# Nanobody design review: a Microbulbifer thiol-disulfide isomerase/thioredoxin

Target, a thiol-disulfide isomerase/thioredoxin from Microbulbifer: MARESLTAILRVALLWLVAATSGCDSGTESLTDIDGNKIETDGRVLLVNYWAEWCAPCREEIPELNRFAREAEGVLVLGVNYDQLPAEATRKQIKKLGIEFPVLSADPAARWGQARPTVLPSTFVIGVDDRWRATLVGPQTEKSLHATVASLSAEGG

Starting nanobody, numbered sequentially along the chain: QVQLQQSGGGLVQAGGSLRLSCAASGRTSSIKVTGWFRQAPGKEREFVGGIYVSNDYTTYADSVRGRFTISRDDAKATVYLQMNSLKPEDTAVYYCATRIDGPGFDSPEDYDIWGQGTQVTVSS

Here is the predicted structure of the unmutated complex.
Amino acid sequence: MARESLTAILRVALLWLVAATSGCDSGTESLTDIDGNKIETDGRVLLVNYWAEWCAPCREEIPELNRFAREAEGVLVLGVNYDQLPAEATRKQIKKLGIEFPVLSADPAARWGQARPTVLPSTFVIGVDDRWRATLVGPQTEKSLHATVASLSAEGG
Amino acid sequence: QVQLQQSGGGLVQAGGSLRLSCAASGRTSSIKVTGWFRQAPGKEREFVGGIYVSNDYTTYADSVRGRFTISRDDAKATVYLQMNSLKPEDTAVYYCATRIDGPGFDSPEDYDIWGQGTQVTVSS
């Protein structure tokens, strides 16, 4: 009688400890690249570029995006394969197109309450607060991306 | 609805120039891309070039790159195709087309609304 009651109390206490250790962060999923690596966004502005191999304007902007990604501070450029191909096929396209920035494993649009872009290329601009700020429709240049990020710093300041 | 009205075209000697116009009316703010296509007799429509309304970015088929230029007048909702150094093989009916929605760029099926077509004939 007394030993069974003590066992019941310990089980209830363990359930409470498990519930208390459950994180409050269950609503935000991590971004992963096509190799399964976690993407550390770390308070940076995100530029999420949607591309496809068959999209000539997408291919034309890639050198501009690569230069921007190498040089910009506080900004992370991320690619999304519009066709949502398997990882192996996506890696082949990344190599062929010379993409130097990380490419995500899945379409992240829902994370920001956005539908997938309907015109390619398109680039989501995500603030440091992880909120969608704009969609840039059409190819971008290193210059236009610097101007875009500068305008966010002035606003978010 | 968007409607496209083409103008320009005609007969020109090789080495000459022409400018085609594509004037949009209706819900023109919904237009994302304007493309130019051409169709020679007995051939399928082929992409010539296109322009993004948002930032005036242009791109061209290899066969016309460096000779043709696309520009836009936002106030008139009009896109132009300036054709220089024309060759007999540029002879075709030229079409402008707009895309309101969709990811494609250089295929006729990527475009929603089409102009009526304008004949360009380049004599040798």
């Amino acid at each position: 009688m007394a030993r069974e009651s003590l066992t019941a109390i310990l089980r209830v206490a363990l359930l409470w400890l498990v519930a208390a250790t459950s994180g409050c962060d269950s609503g935000t999923e991590s971004l992963t690249d096509i190799d399964g690596n976690k993407i550390e966004t770390d308070g940076r502005v995100l530029l999420v570029n949607y591309w496809a191999e068959w999209c000539a304007p997408c291919r034309e902007e890639i050198p501009e995006l690569n230069r921007f990604a190498r040089e910009a501070e506080g900004v992370l450029v991320l690619g999304v394969n519009y066709d949502q191909l398997p990882a192996e096929a996506t890696r082949k396209q990344i190599k062929k197109l010379g993409i130097e920035f990380p490419v995500l494993s899945a379409d992240p649009a829902a994370r920001w309450g956005q539908a997938r872009p309907t015109v390619l290329p398109s680039t989501f601009v995500i603030g440091v607060d992880d909120r969608w700020r704009a969609t840039l429709v059409g190819p971008q240049t290193e210059k236009s991306l610097h101007a875009t990020v500068a305008s966010l710093s002035a606003e978010g300041g | 609805q968007v409607q496209l009205q083409q103008s320009g075209g005609g007969l020109v000697q090789a080495g000459g120039s022409l400018r085609l116009s594509c004037a949009a009316s209706g819900r023109t703010s919904s237009i994302k891309v304007t493309g130019w296509f051409r169709q020679a007799p007995g051939k399928e429509r082929e992409f010539v070039g296109g322009i993004y309304v948002s930032n005036d970015y242009t791109t061209y088929a290899d066969s016309v790159r460096g000779r043709f230029t696309i520009s836009r007048d936002d106030a008139k909702a009009t896109v132009y195709l300036q054709m220089n150094s024309l060759k007999p093989e540029d002879t075709a009916v030229y079409y402008c087309a707009t895309r309101i929605d969709g990811p494609g760029f250089d295929s006729p099926e990527d475009y929603d609304i089409w102009g009526q077509g304008t004949q360009v004939t380049v004599s040798s």

All structures and effects on binding described here were computed by a prediction model, so they are plausible estimates rather than measurements.

## 1. Asp101→Pro and Phe105→Glu

With Asp101→Pro and Phe105→Glu in the binder's CDR3, this variant ranked far worse than the starting design, and the model could not place it reliably. Asp101 had hydrogen-bonded to target Thr118, and Phe105 had rested against target Pro57. Proline cannot supply that side-chain bond, and glutamate brings charge to a nonpolar contact, so either change could have been responsible.

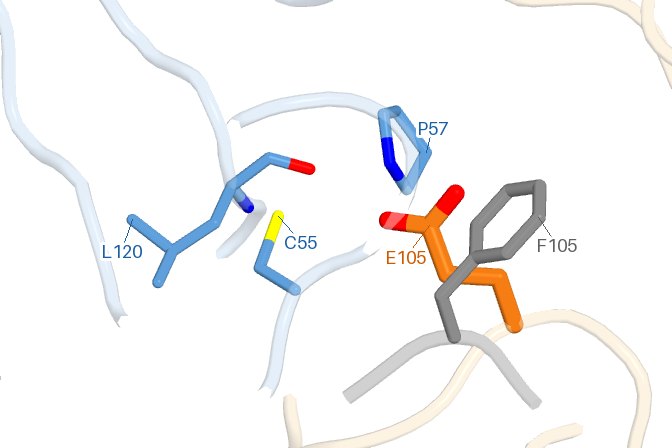
Phe105→Glu near target Cys55, Pro57 and Leu120, with the old side chain gray, the new one orange and target residues blue. Throughout, dashed lines are the polar contacts of just the one model drawn; some don't hold up in repeat predictions, and the text doesn't count them.

## 2. Gly102→Ile and Pro103→Ser

Gly102→Ile with Pro103→Ser, also in CDR3, came out far behind the starting design in the prediction. No dependable binding position emerged. Gly102 had formed a main-chain hydrogen bond with target Thr118, while Pro103 had nestled against target Trp54, Tyr82 and Leu120. A branched side chain may have crowded the first site, or a small polar one may have served the second poorly.

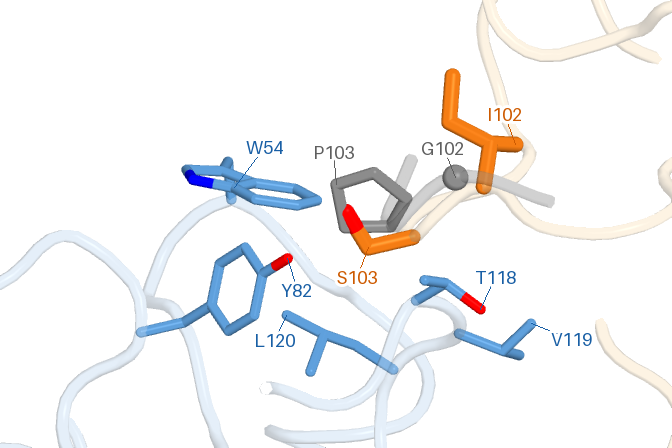
Gly102→Ile and Pro103→Ser beside target Trp54, Tyr82, Thr118 and Leu120.

## 3. Ser54→His and Tyr57→Phe

Predicted affinity was far lower after the CDR2 changes Ser54→His and Tyr57→Phe. In the starting design, Ser54 hydrogen-bonded to the backbone of target Val137, and Tyr57 bonded to target Glu60 while lying against Pro139. Both bonds were put at risk, but the modelled complex was too uncertain to show what had happened.

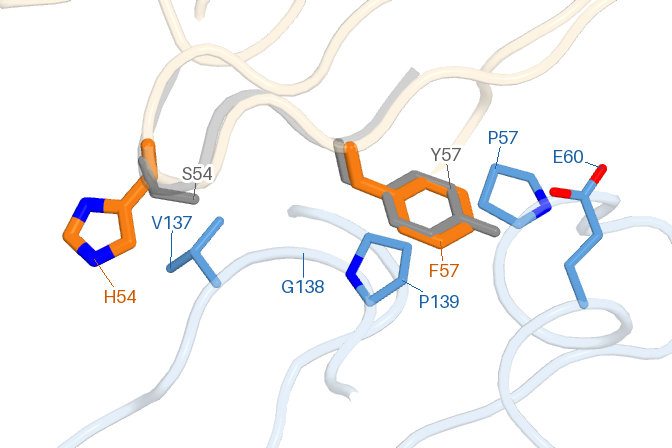
Ser54→His and Tyr57→Phe with target Glu60, Val137 and Pro139.

## 4. Thr59→Met

The CDR2 change Thr59→Met ranked better than the starting design and became the current lead. Threonine had hydrogen-bonded to target Glu60, whereas methionine lay along the target helix, touching Ala56, Pro57 and Glu60. Covering this partly nonpolar surface with a long, flexible side chain apparently outweighed losing both the bond and the contact between binder Tyr52 and target Pro121.

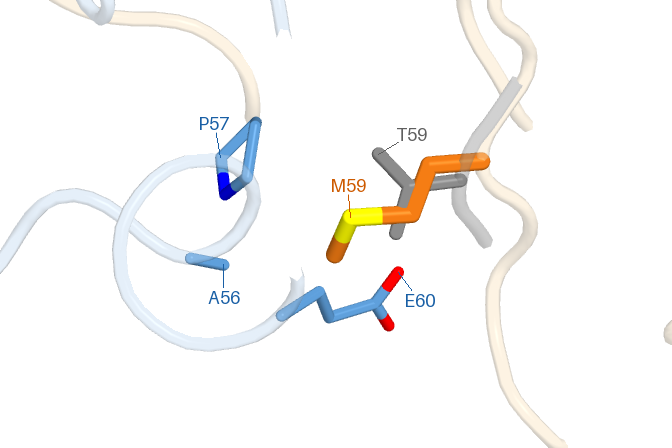
Thr59→Met at target Ala56, Pro57 and Glu60.

## 5. Asn55→Leu and Tyr57→Lys

Combining Asn55→Leu and Tyr57→Lys in CDR2 gave a variant that ranked far worse than the current lead, with its placement left unresolved. Leucine could not reproduce the hydrogen bond from Asn55 to the backbone of target Pro139. Lysine might in principle have paired with target Glu60, but it lacked the flat ring that had covered Pro139. Either loss could have mattered.

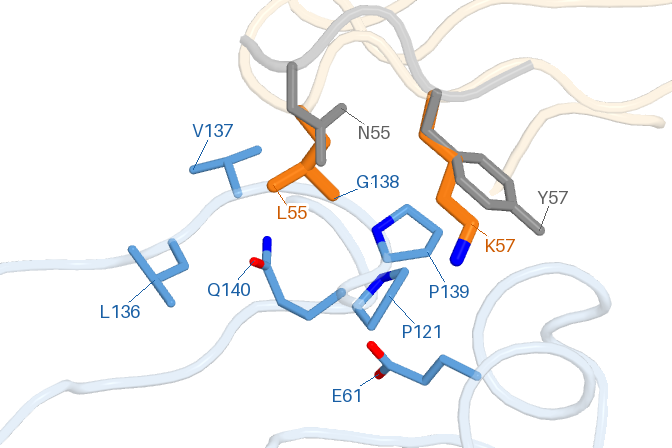
Asn55→Leu and Tyr57→Lys, laid onto the earlier design's pose, near target Val137, Gly138, Pro139 and Gln140.

## 6. Gly102→Val and Asp106→Glu

The CDR3 pair Gly102→Val and Asp106→Glu fell far behind the current lead in the prediction. Val102 only grazed target Thr118, and the hydrogen bonds to that residue from both the position 102 backbone and binder Asp101 disappeared. A new contact between binder Tyr52 and target Val119 did not compensate. Position 106 just brushed target Ala56 before and after, so crowding by valine seemed the likelier cause.

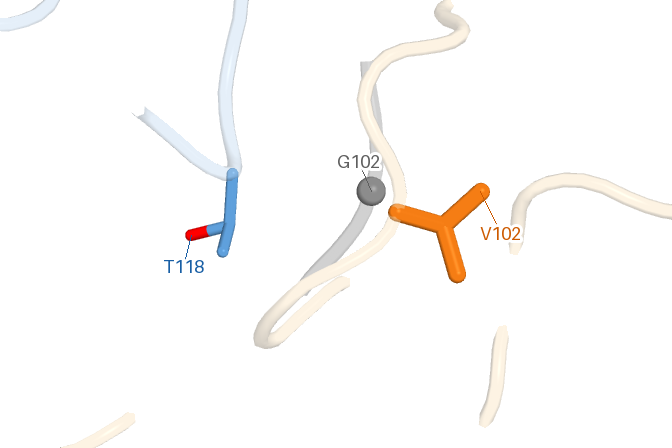
Gly102→Val next to target Thr118.

## 7. Lys32→Gln and Tyr57→Phe

Lys32→Gln in CDR1 and Tyr57→Phe in CDR2 together raised predicted affinity, and both were carried forward in the current lead. Gln32 kept lysine's contact with target Val119 without bringing a charge to that nonpolar side chain. Phe57 gave up the hydrogen bond to target Glu60 but lay against both Glu60 and Pro139, while binder Met59 lost touch with Glu60.

The individual contributions were not separated. However, phenylalanine was evidently tolerated here, which cast suspicion on Ser54→His in variant 3.

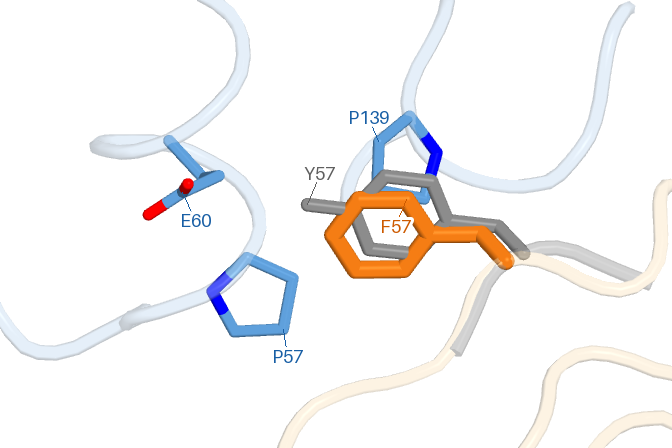
Tyr57→Phe with target Pro57, Glu60 and Pro139.

## 8. Pro103→Ala

On its own, Pro103→Ala in CDR3 ranked worse than the current lead. Alanine still reached target Tyr82 and Leu120 but no longer touched Trp54. It gained a main-chain hydrogen bond with target Thr118, which proline cannot donate, and binder Tyr52 regained target Pro121. The proline ring's fit against tryptophan, and perhaps its stiffening of the loop, seemed to be worth more than those additions.

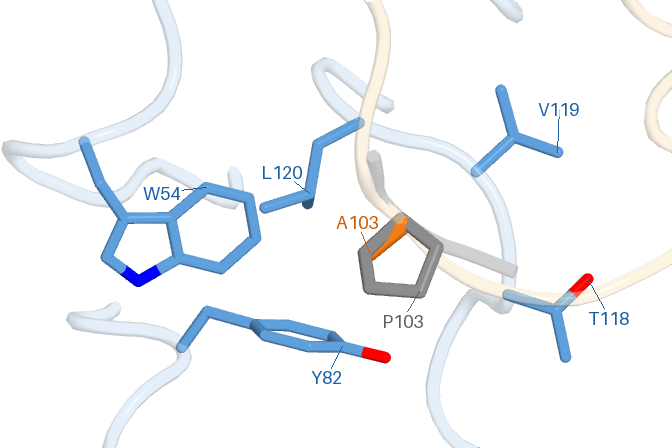
Pro103→Ala among target Trp54, Tyr82, Thr118 and Leu120.

## 9. Phe105→Met

Replacing the CDR3 ring through Phe105→Met left predicted affinity far lower than the current lead's. Methionine still touched target Pro57, and the only contact lost was between binder Phe57 and target Glu60, so the contacts did not explain the size of the drop. Possibly a flat aromatic face suited the target's proline better than a flexible chain did.

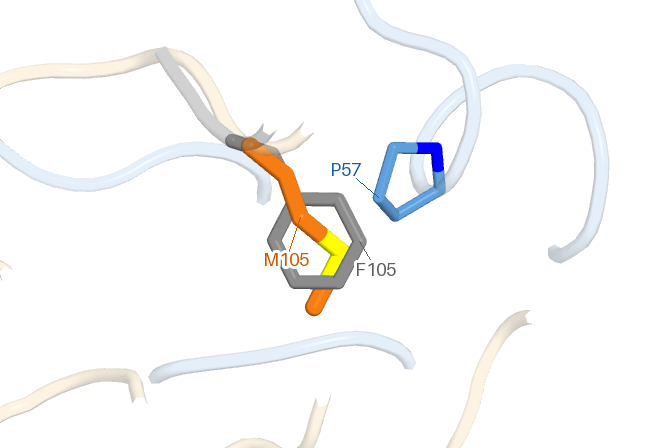
Phe105→Met against target Pro57.

## 10. Ser54→Gln and Arg99→Leu

Ser54→Gln in CDR2 with Arg99→Leu in CDR3 came out ahead in the prediction, and this variant took over as the current lead. Serine had reached only Val137 on the target strand. The longer glutamine hydrogen-bonded to the backbone of both Thr135 and Val137 and lay against Leu136 and Val137. Arg99 had made no consistent contact, whereas leucine met target Val119. Binder Tyr52 also picked up target Val137, and binder Met59 recovered target Glu60.

An amide suits exposed strand backbone, and leucine suits a valine, so either change or both could have produced the gain.

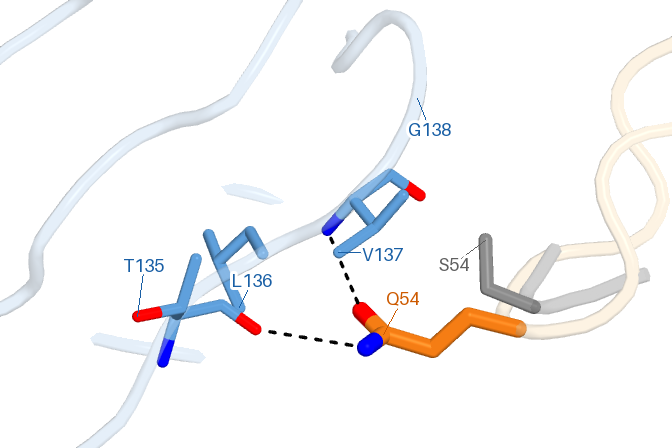
Ser54→Gln along target Thr135, Leu136, Val137 and Gly138.

## 11. Tyr52→Thr and Phe105→Tyr

The variant carrying Tyr52→Thr in CDR2 and Phe105→Tyr in CDR3 ranked far worse, and the model found no convincing arrangement for it. In the current lead, Tyr52 touched target Pro57, Leu120, Val137, Gly138 and Pro139 and hydrogen-bonded to the Leu120 backbone. Threonine was probably too short to span that site, although the hydroxyl added at binder position 105, near target Pro57, could also have contributed.

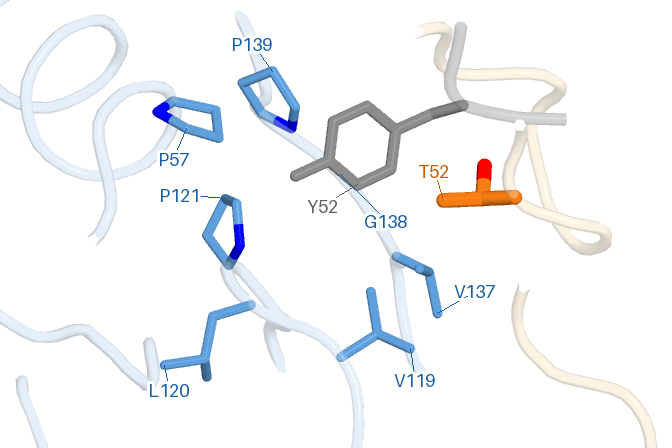
Tyr52→Thr amid target Pro57, Leu120, Val137, Gly138 and Pro139.

## 12. Tyr52→Val and Gly104→Pro

Predicted affinity dropped far below the current lead's with Tyr52→Val and Gly104→Pro, and the binding position was uncertain. Valine offered neither tyrosine's reach nor its hydroxyl for the backbone of target Leu120. Gly104 had made only glancing contact with target Trp54, but a proline directly after binder Pro103 could have reshaped CDR3. The two effects could not be told apart.

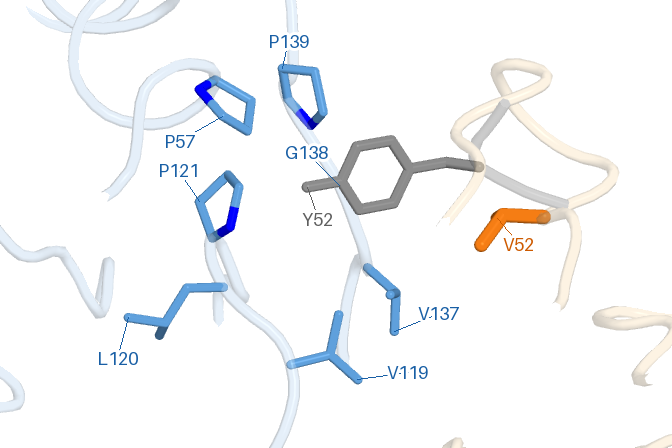
Tyr52→Val near target Pro57, Leu120, Pro121 and Pro139.

## 13. Tyr52→Leu

Tyr52→Leu alone ranked far worse than the current lead and yielded no trustworthy complex. With no second change involved, this showed that even a sizeable aliphatic side chain could not stand in for the tyrosine in the model. The site between target Pro57, Leu120 and Pro139 appeared to need the ring, its hydroxyl or both. Losing tyrosine was therefore probably enough to account for variants 11 and 12.

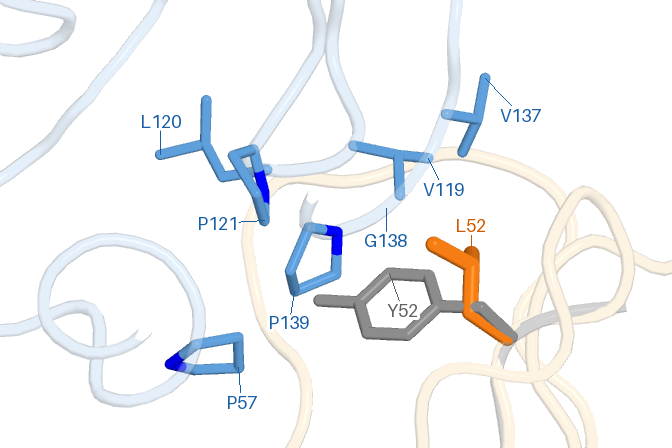
Tyr52→Leu, laid onto the earlier design's pose, with target Pro57, Leu120, Val137 and Pro139.

## 14. Tyr52→Phe and Gly102→Leu

Tyr52→Phe together with Gly102→Leu came out behind the current lead in the prediction. Phenylalanine kept tyrosine's surface contacts and added target Pro121, but lost the hydrogen bond to Leu120. Leu102 merely skimmed target Thr118 and Val119, and its main-chain bond to Thr118 was gone. Binder Asp101 also let go of Thr118, and binder Leu99 of Val119.

The decline was milder than with Tyr52→Leu, suggesting that the ring did much of the work. The CDR3 losses echoed variant 6, but the cost could not be assigned to either change.

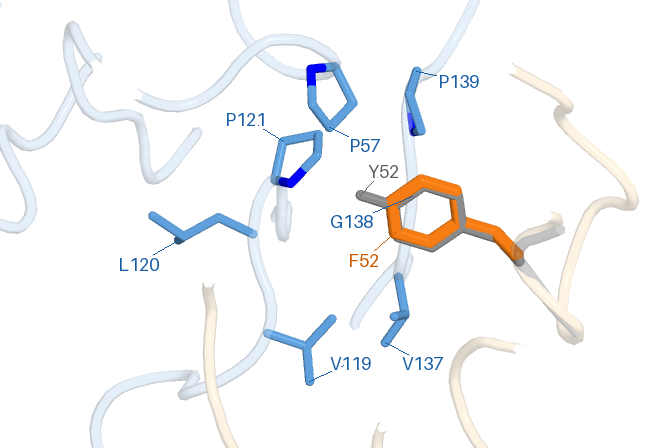
Tyr52→Phe surrounded by target Pro57, Leu120, Pro121, Val137 and Pro139.

## 15. Phe57→Tyr

The reversion Phe57→Tyr left predicted affinity essentially unchanged, and the current lead kept phenylalanine. Tyrosine stayed against target Pro139 but lost contact with Glu60, and its original hydrogen bond did not return. The ring on Pro139 thus seemed more important than the hydroxyl. This also hinted that Lys32→Gln had driven the gain in variant 7, although the surrounding sequence had since changed.

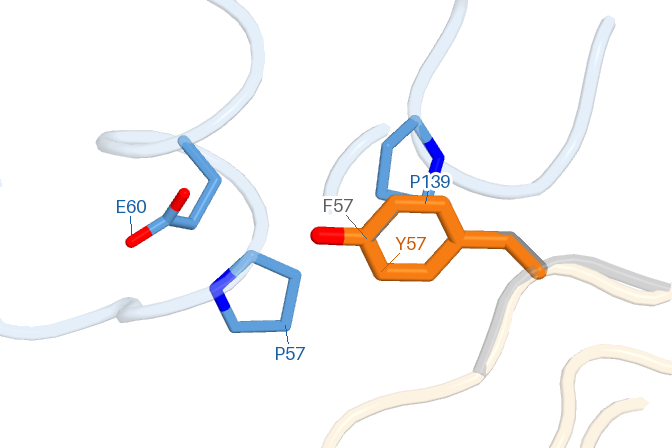
Phe57→Tyr beside target Pro57, Glu60 and Pro139.

## 16. Phe105→Tyr

As a single change, Phe105→Tyr ranked worse than the current lead. Tyrosine retained target Pro57 and added Ala56, but the main-chain hydrogen bond between binder Gly102 and target Thr118 was lost. Accommodating the hydroxyl may have shifted CDR3. The penalty was smaller than with methionine, consistent with a preference for an aromatic ring here.

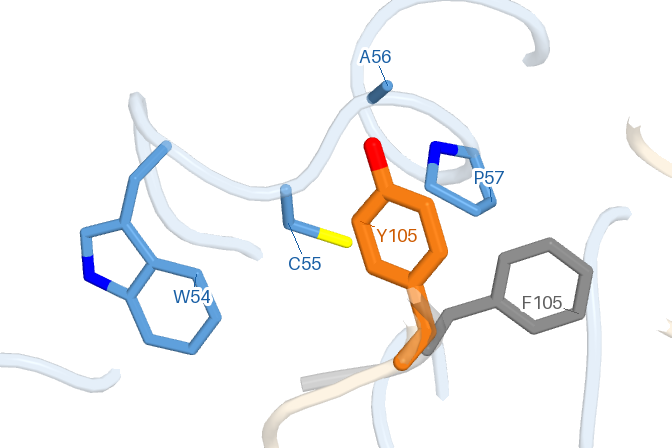
Phe105→Tyr by target Trp54, Cys55, Ala56 and Pro57.

## The final design

Variant 10 was the best overall. It carried Lys32→Gln, Ser54→Gln, Tyr57→Phe, Thr59→Met and Arg99→Leu, ranked far better than the starting design, and had a confidently predicted interface.

Final sequence: QVQLQQSGGGLVQAGGSLRLSCAASGRTSSIQVTGWFRQAPGKEREFVGGIYVQNDFTMYADSVRGRFTISRDDAKATVYLQMNSLKPEDTAVYYCATLIDGPGFDSPEDYDIWGQGTQVTVSS

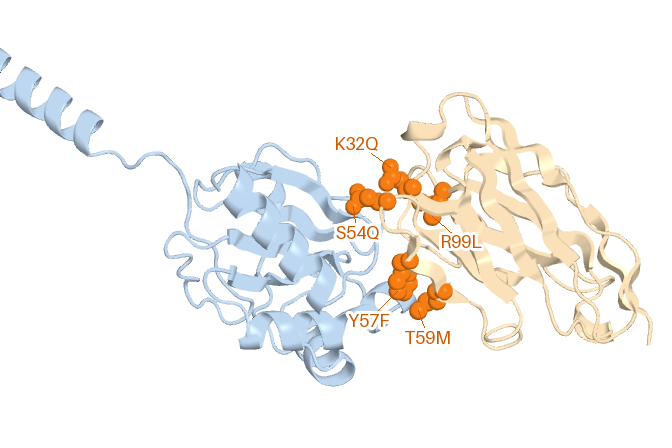
The whole final complex, with the target pale blue, the binder pale orange and the side chains that differ from the start shown as orange spheres.

## What this target wants from a binder

The predictions favored an aromatic anchor at binder position 52, with tyrosine spanning target Pro57, Leu120 and Val137 to Pro139 and bonding to the Leu120 backbone. Nearby, they favored amides facing target backbone: Gln54 at Thr135 and Val137, and Asn55 at Pro139. Either phenylalanine or tyrosine at binder position 57 covered target Pro139, and Met59 suited the helix surface at Ala56, Pro57 and Glu60. Hydrogen bonds to Glu60 appeared dispensable.

In CDR3, the better-ranked designs held target Thr118 through Asp101 and the Gly102 backbone, set Pro103 against target Trp54, Tyr82 and Leu120, and laid Phe105 on target Pro57. The best also offered target Val119 the uncharged Gln32 and Leu99. Support for positions 32, 54, 55, 99 and 101 came only from paired changes and was less certain.

The predictions argued against nonaromatic residues at binder position 52, a smaller residue at 103, and replacing Phe105 even with methionine or tyrosine. Every variant with a bulky side chain at 102 also ranked worse, though always alongside another change. New contacts did not compensate when CDR3 lost hydrogen bonds to target Thr118.